The binder covers a surface made of helix, strand edge and loop on a PTS EIIA type-2 domain-containing protein from Acidobacteriota. An exposed helix with several nonpolar side chains dominates this surface, and basic residues lie around it. The binder is an 87-residue helical miniprotein that faces the target with its first and fourth helices. All structures and binding effects described here are calculated, and none has been measured.

Target sequence: MKIQTLIKSDHVYLSLQASDRAEALKIVSELTAPAVKLSAEVVEQGLLEREALGSTAIGGGFAIPHCKLRGLNEIAVTLARFRTPVTFGSPEGEGVRFLFVVLSPPDQPALHLQVLSQIARTLKDDVIRHRLLEVEDPVELIEIVKRAADGENL

Starting binder sequence: HNNNGDEPFNPESKELHEMAIEATEFLITMHPGARRALEKFLARVKAAENANQLIEVLKELAYFMRFEEEDRQGLEQIVEMLREAMQ

Modelled complex:
Amino acid sequence: MKIQTLIKSDHVYLSLQASDRAEALKIVSELTAPAVKLSAEVVEQGLLEREALGSTAIGGGFAIPHCKLRGLNEIAVTLARFRTPVTFGSPEGEGVRFLFVVLSPPDQPALHLQVLSQIARTLKDDVIRHRLLEVEDPVELIEIVKRAADGENL
Amino acid sequence: HNNNGDEPFNPESKELHEMAIEATEFLITMHPGARRALEKFLARVKAAENANQLIEVLKELAYFMRFEEEDRQGLEQIVEMLREAMQ
Repeated sequence: MKIQTLIKSDHVYLSLQASDRAEALKIVSELTAPAVKLSAEVVEQGLLEREALGSTAIGGGFAIPHCKLRGLNEIAVTLARFRTPVTFGSPEGEGVRFLFVVLSPPDQPALHLQVLSQIARTLKDDVIRHRLLEVEDPVELIEIVKRAADGENL
Repeated sequence: HNNNGDEPFNPESKELHEMAIEATEFLITMHPGARRALEKFLARVKAAENANQLIEVLKELAYFMRFEEEDRQGLEQIVEMLREAMQ
């Protein structure tokens, strides 16, 4: 599966504000829950429990919060950018502004890993990271992600 | 007696080989405390020339990741998919 097919324009949020990791995960859970037809509390608990096992920050201002949730039939991806950095597990250095939130059915562990790895690989490129932090148009943002994931810029 | 697992990757098993490479690279990103060991696994995953070699490496990697349940399950499912691709 390619992540390009999972990125949808109505799941992109570019002007969020949170003071810490817990608030950031609560906000994205509230935004994501209607689309996956689960309660925001279920989504939030799943993301917090996974994050407690180890930060999902990958550097450069990005994190990939993720969890497996019963009741999902397909992987859901939400893109969330915050106006100011949020600490995500290391008090010394990981100001995170951009989240790729990944919610997966529990019976697809290989696909879950594949989606996470494709996102992480896409975000290795400094130029791509800079563009994602600065772009104001969500349609343009999606095109940047899709082209980068397609291997033109990888 | 040959089950095709010793043949070079075909298109389906080659796709699974790329998936295994991607998964191992992600493990390096998410487990910095195990970076040196995981980089050695990545080199072995990349060097696998057929499904049988890849399965052996992935089974060892899954054991290495045995306390990381999500990671272990993902690797084990790739092994299952490789076995199915050889049938």

At the start, binder helix 1 lays Met19, Glu22, Ala23 and Phe26 along the target helix between Leu113 and Arg121, while Thr29 and Met30 reach the target loop bearing Thr56 and Ile58. From binder helix 4, Glu70, Gln73 and Gln77 meet target Lys68, Pro109 and Ala110. Every change is made in the binder, and each variant is compared with its parent, the best design up to that point.

## Phe26→Leu and Gln77→Thr

With Phe26→Leu and Gln77→Thr, predicted affinity decreases sharply. In the parent, Phe26 rests against target Leu113, Leu116, Ser117 and Ala120. Gln77 lies against target Pro109 and Ala110 and hydrogen-bonds to the Ala110 backbone. The variant has no reliable bound structure. Both new side chains are smaller and may fall short of these partners, though their effects cannot be separated.

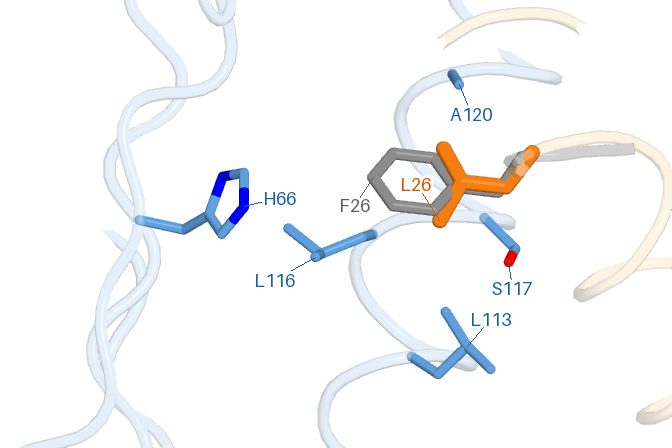
Phe26→Leu near target Leu113, Leu116, Ser117 and Ala120, with the old side chain in gray, the new one in orange and target residues in blue. Only one of the repeated predictions is pictured each time, with dashes for its possible hydrogen bonds; the text counts only contacts that most of the models share.

## Met30→Phe and Glu70→Ile

Combining Met30→Phe with Glu70→Ile is predicted to be very harmful. Met30 touches target Thr56, and the phenylalanine extends this contact to Ile58 and Ile64. Ile70 lies against target Lys68, as the glutamate did. The contacts do not explain the loss, but they show that touching more of the target need not improve a design.

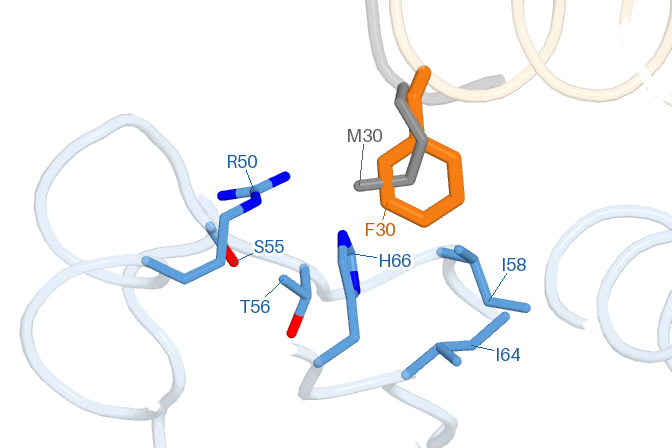
Met30→Phe beside target Thr56, Ile58 and Ile64.

## Glu70→Trp and Gln77→Tyr

The variant carrying Glu70→Trp and Gln77→Tyr is far inferior by the score. It cannot be placed on the target with confidence. Large rings replace the flexible polar side chains that met target Lys68, Pro109 and Ala110, so crowding is plausible, as is loss of the hydrogen bond from binder Gln77.

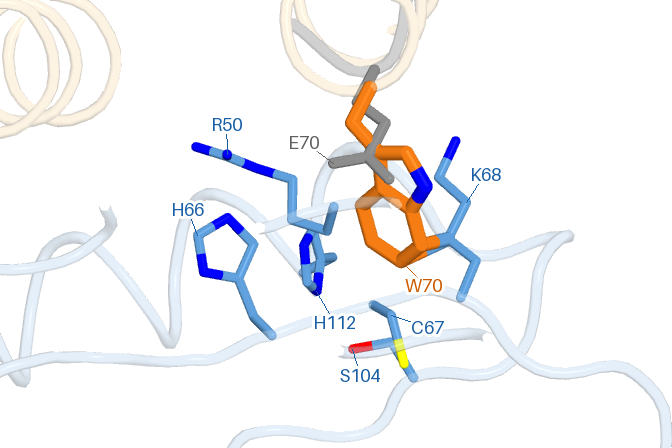
Glu70→Trp with target Arg50, His66, Lys68 and His112.

## Glu70→Ser and Gly74→Phe

Glu70→Ser together with Gly74→Phe is predicted to destabilize the complex severely. No dependable binding arrangement emerges. Serine has less reach toward target Lys68 than glutamate does. Binder Gly74 only grazes target Pro109, Ala110 and Leu113, but this need not mean there is room to spare: a glycine may be what lets two helices approach closely, and a phenyl ring could hold them apart.

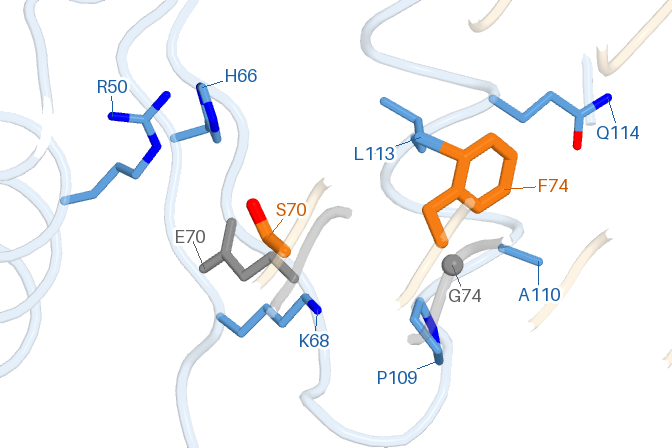
Glu70→Ser and Gly74→Phe near target Lys68, Pro109, Ala110 and Leu113.

## Phe26→Thr and Glu70→Gln

Predicted affinity is much lower with Phe26→Thr and Glu70→Gln. The bound position is again uncertain. Glutamine keeps the shape of Glu70 but removes its charge beside target Lys68. Threonine is the more drastic substitution, since it offers little of the surface that Phe26 spreads across the target helix. That makes it the likelier cause, although neither change is tested alone.

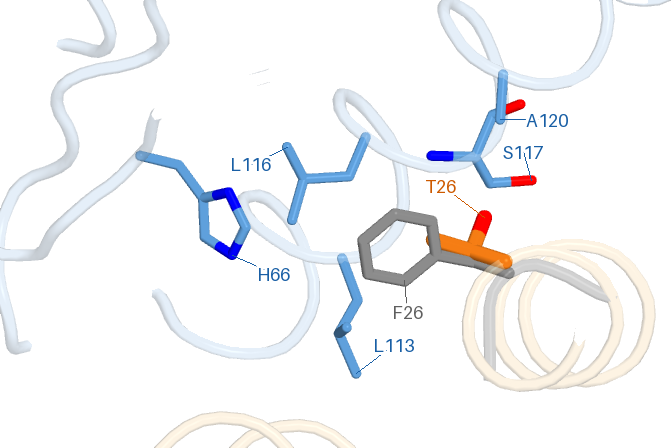
Phe26→Thr facing target Leu113, Leu116, Ser117 and Ala120.

## Glu22→Asp and Glu70→Leu

The pair Glu22→Asp and Glu70→Leu is predicted to be harmless, with no real gain either. Asp22 preserves the salt bridge to target Arg121 and adds a backbone hydrogen bond with target Ser117. Leu70 keeps the contact with target Lys68 and also reaches His112. Unless the changes offset each other, position 70 can do without its charge in this setting, so charge loss alone is a poor explanation for the earlier setbacks. The starting design remains the parent.

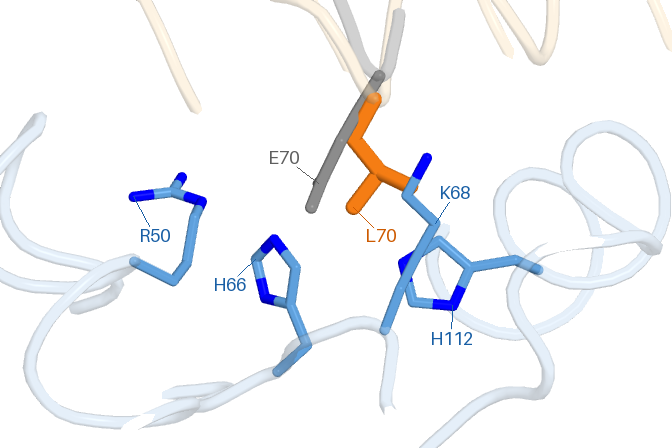
Glu70→Leu among target Arg50, His66, Lys68 and His112.

## Glu22→Arg and Gln73→Glu

When Glu22→Arg is paired with Gln73→Glu, predicted affinity increases. Position 22 gives up its salt bridge with target Arg121, and the new arginine lies against that residue despite their like charges. Glu73 retains the glutamine's contact with target Pro109 and gains a salt bridge to Lys68. The new ion pair is the more natural explanation, but the variant does not isolate it. Both changes are carried forward in the new parent.

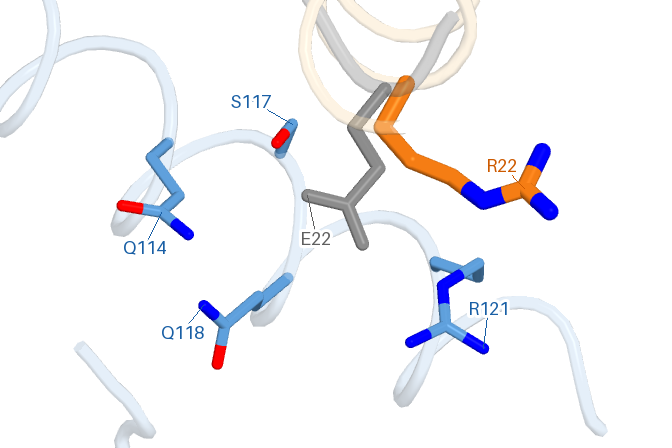
Glu22→Arg near target Gln114, Ser117, Gln118 and Arg121.

## Ala23→Leu and Glu73→Gln

Introducing Ala23→Leu and the reversion Glu73→Gln lowers predicted affinity greatly. Leu23 contacts target Leu113, as the alanine did. Gln73 stays against target Pro109, but its salt bridge with Lys68 becomes a neutral hydrogen bond. Binder Glu70 picks up a hydrogen bond to target His66. The loss could reflect the missing charge at 73, too much bulk at 23, or both.

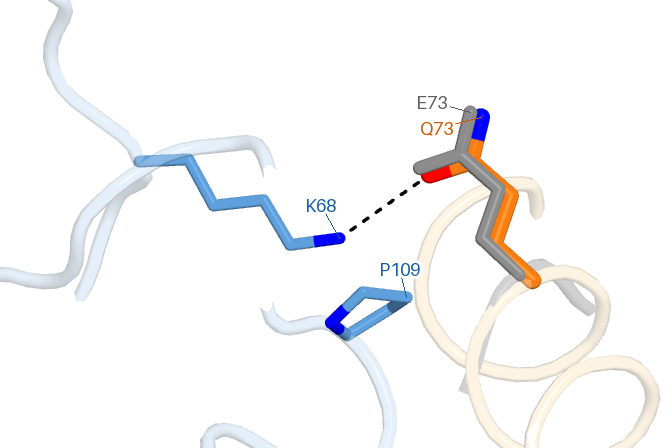
Glu73→Gln beside target Lys68 and Pro109.

## Arg22→Gln and Ala23→Thr

With Arg22→Gln and Ala23→Thr, predicted affinity is essentially unchanged. Gln22 still lies against target Arg121, now without charge repulsion, and makes a backbone hydrogen bond with Ser117. Binder Glu18 gains a salt bridge to target Arg121. Thr23 keeps the contact with target Leu113, suggesting that a modest increase in size fits here. Neither change is kept.

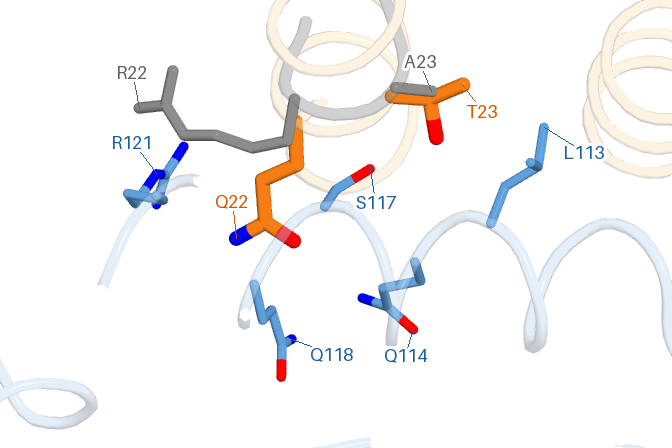
Arg22→Gln and Ala23→Thr along target Leu113, Ser117 and Arg121.

## Arg22→Gln and Met81→Arg

Arg22→Gln, this time with Met81→Arg, leaves the design about level with its parent by the score. Gln22 hydrogen-bonds with target Gln118 and, through the backbone, with Ser117. Met81 only brushed target Ala110, and Arg81 finds no lasting partner. Elsewhere, binder Glu18 pairs with target Arg121, binder Met19 meets target Ala110, and binder Glu70 bonds to target His66. The parent stays. Glutamine's repeated neutrality suggests that arginine at 22 is dispensable, which points indirectly to Glu73 as the source of the earlier gain.

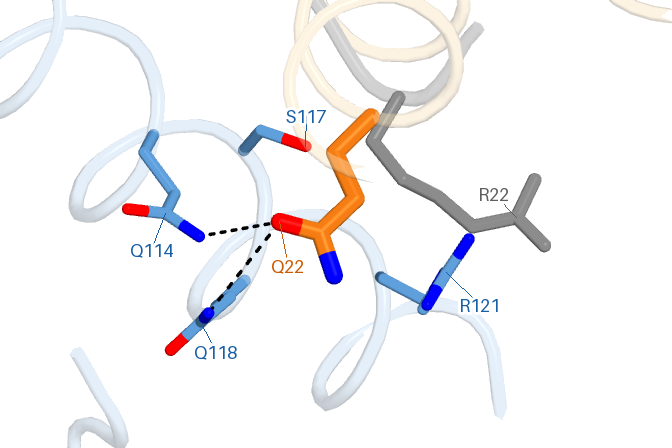
Arg22→Gln with target Ser117, Gln118 and Arg121.

## Phe26→Asp and Thr29→Ile

The changes Phe26→Asp and Thr29→Ile are predicted to be strongly harmful. The model finds no convincing placement for the binder. In the parent, Phe26 covers target Leu116, Ser117 and Ala120, and Thr29 touches target Ile58. Isoleucine is a reasonable neighbor for Ile58, whereas aspartate puts a short, charged group against a largely nonpolar patch. Loss of the ring is therefore the stronger suspect.

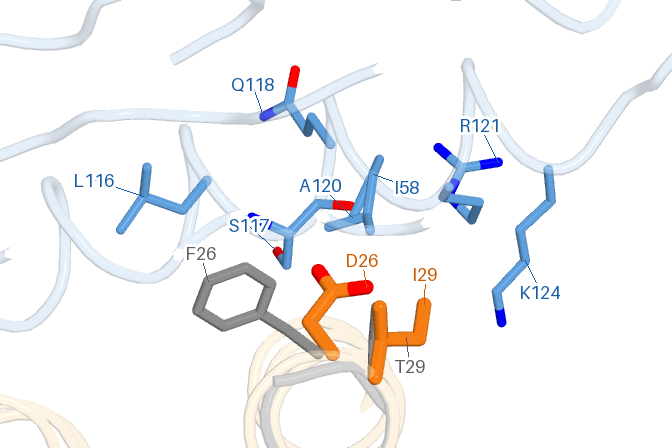
Phe26→Asp and Thr29→Ile, with the variant superimposed on the earlier design's pose, near target Ile58, Leu116, Ser117 and Ala120.

## Thr29→Ala and Glu70→Trp

Predicted affinity falls steeply for Thr29→Ala with Glu70→Trp. Ala29 loses the threonine's contact with target Ile58. In the current parent, Glu70 forms a salt bridge with target Arg50, hydrogen-bonds to His112 and lies against Lys68. Trp70 spreads over target Cys67, Lys68, Ser104, Pro109 and His112 but makes neither polar interaction. Broader packing apparently fails to repay what the two changes remove.

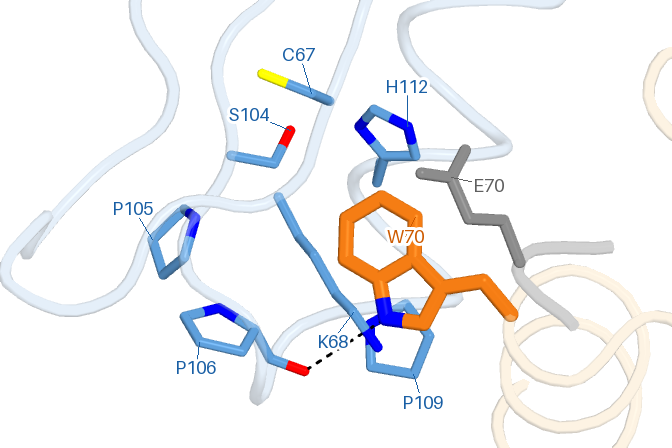
Glu70→Trp against target Cys67, Lys68, Ser104, Pro109 and His112.

## Glu73→Leu and Gly74→Tyr

Making Glu73→Leu and Gly74→Tyr together is predicted to destabilize the complex greatly. The resulting pose is too uncertain for its contacts to be read. Leucine cannot form the salt bridge that Glu73 makes with target Lys68. Tyrosine, like the earlier phenylalanine, brings a ring to where glycine skims target Pro109, Ala110 and Leu113. Both results fit a lack of space at 74, though each involves a second change.

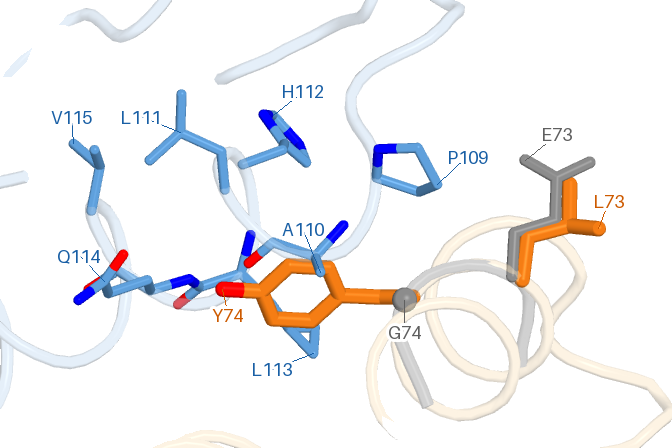
Gly74→Tyr and Glu73→Leu, with the variant overlaid on the earlier design's pose, near target Pro109, Ala110 and Leu113.

## Met19→Arg and Leu27→Phe

Met19→Arg combined with Leu27→Phe is predicted to be helpful. Met19 has only glancing contact with target Ala110 and Gln114 in the parent. Arg19 lies along Gln114 and hydrogen-bonds to it and to the Ala110 backbone. Leu27 had no consistent target contact, while Phe27 reaches target Leu113. Binder Arg22 also gains contact with target Gln118, and binder Glu70 bonds to target His66. Each change engages an underused position with chemistry that suits its neighbors, so either may contribute. This variant becomes the parent.

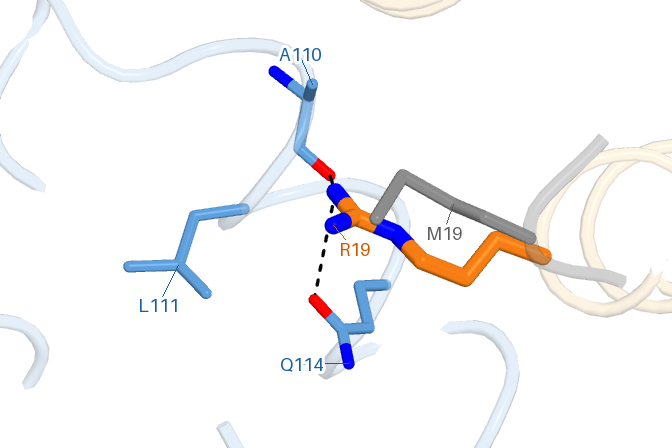
Met19→Arg near target Ala110, Leu111 and Gln114.

## Asp71→Tyr and Met81→Phe

Predicted affinity is higher with Asp71→Tyr and Met81→Phe. Asp71 scarcely reached target Leu113, whereas the longer tyrosine hydrogen-bonds to target Arg50 and His66. Phe81 turns methionine's slight contact with target Ala110 into real packing. Binder Arg19 loses its bond to the Ala110 backbone, and binder Arg22 loses contact with target Gln118. The added reach of the tyrosine and the flat surface of the phenylalanine presumably outweigh these losses. Both changes pass into the new parent.

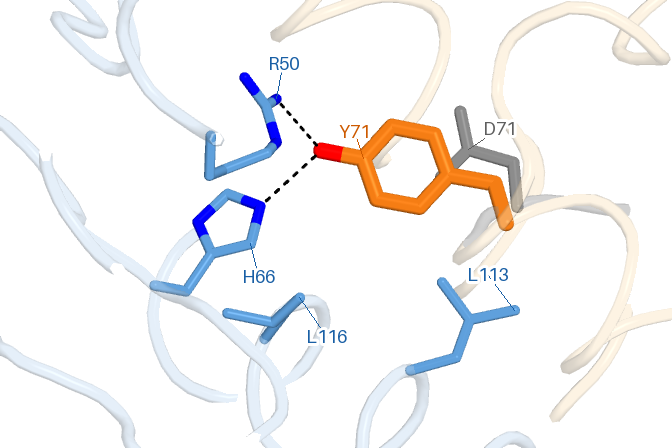
Asp71→Tyr with target Arg50, His66, Leu113 and Leu116.

## Ala23→Ser and Phe26→Pro

A variant with Ala23→Ser and Phe26→Pro is markedly inferior by the score. It yields no trustworthy complex. Serine puts a hydroxyl beside target Leu113, although the earlier tolerance of threonine suggests that a hydroxyl can be accommodated. Proline removes the ring that covers target Leu113, Leu116, Ser117 and Ala120. Lacking a backbone NH, it may also distort binder helix 1.

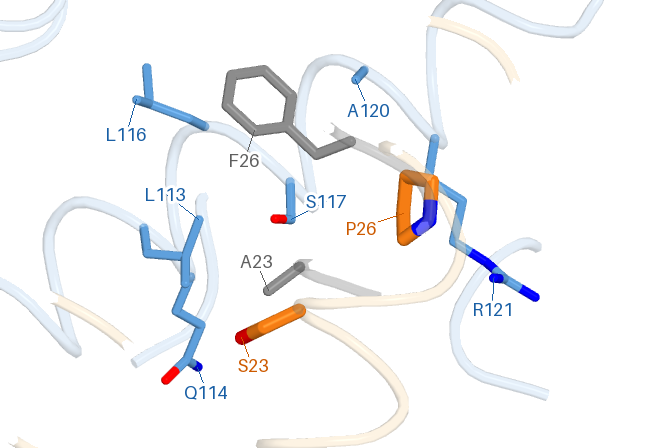
Phe26→Pro and Ala23→Ser opposite target Leu113, Leu116, Ser117 and Ala120.

## Glu56→Ala and Gln77→Ser

Predicted affinity decreases with Glu56→Ala and Gln77→Ser. Binder position 56, in helix 3, makes no sustained target contact before or after the change. Ser77 still touches target Ala110 but loses both the contact with Pro109 and the hydrogen bond to the Ala110 backbone. The shorter reach at 77 is the likely cause, though an effect of Ala56 on the binder's own fold cannot be excluded. The parent is retained.

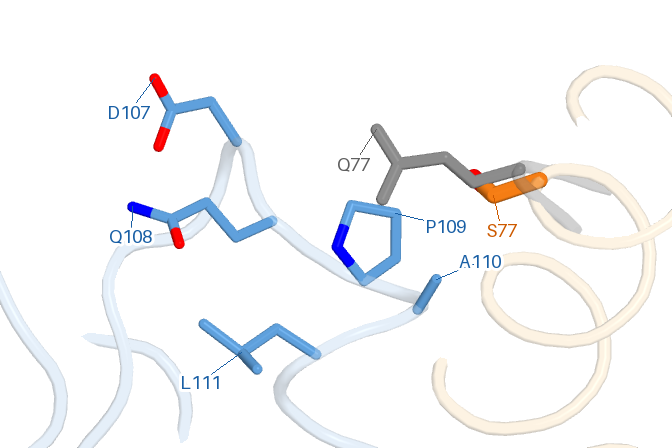
Gln77→Ser near target Gln108, Pro109 and Ala110.

## Ala23→Met and Tyr71→Phe

Together, Ala23→Met and Tyr71→Phe are predicted to be highly harmful. The binder no longer has a well-defined position on the target. Phenylalanine lacks the hydroxyl with which Tyr71 can bond to target Arg50 and His66. Methionine, like leucine before it, adds bulk where alanine already meets target Leu113. Either could account for the drop, and neither is kept.

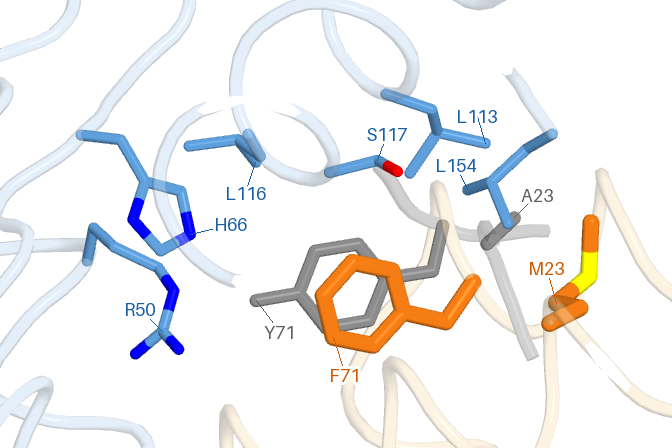
Tyr71→Phe and Ala23→Met near target Arg50, His66 and Leu113.

## The resulting design and what the target favors

The best design overall carries Met19→Arg, Glu22→Arg, Leu27→Phe, Asp71→Tyr, Gln73→Glu and Met81→Phe. Its predicted affinity is far higher than that of the starting design, and its interface is modelled with confidence.

Final binder sequence: HNNNGDEPFNPESKELHERAIRATEFFITMHPGARRALEKFLARVKAAENANQLIEVLKELAYFMRFEEEYREGLEQIVEFLREAMQ

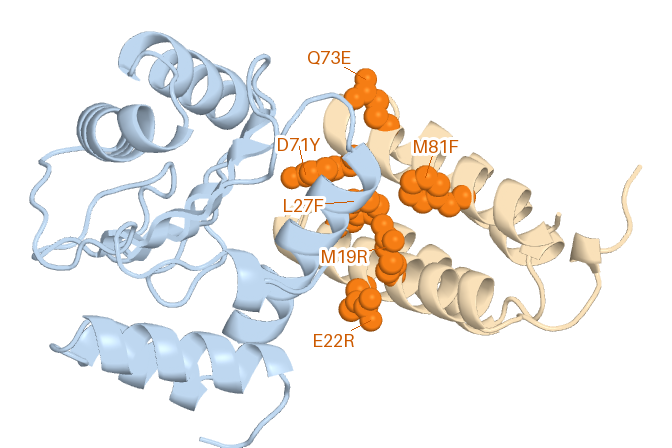
The whole final complex, with the target in pale blue, the binder in pale orange and the side chains that differ from the start as orange spheres.

Because the changes come in pairs, preferences at single positions are inferences. On binder helix 1, the predictions favor a nonpolar core against the target helix: Phe26 over Leu113, Leu116, Ser117 and Ala120, with Phe27 and a small residue at 23 meeting Leu113. Binder Thr29 and Met30 cover target Ile58 and Thr56. Polar residues suit the margin, where binder Arg19 bonds to target Gln114 and binder Glu25 pairs with target Arg121. Binder position 22 appears to accept either charge or a neutral amide.

On binder helix 4, the predictions favor acids and hydrogen-bonding groups facing the target's basic patch. Binder Glu73 pairs with target Lys68, Glu70 engages target Arg50, His66 and His112, and Tyr71 bonds to target Arg50 and His66. Farther along, binder Gln77 has the length to bond to the backbone of target Ala110, and Phe81 supplies a ring to pack against that residue.

The predictions argue against replacing Phe26 or Gln77, removing the charge at 73 or the hydroxyl at 71, placing long side chains at 23, and introducing large rings at 70 or 74. Added bulk is favored at positions with room to reach the target, provided the existing polar pairings and close helix contacts are largely preserved.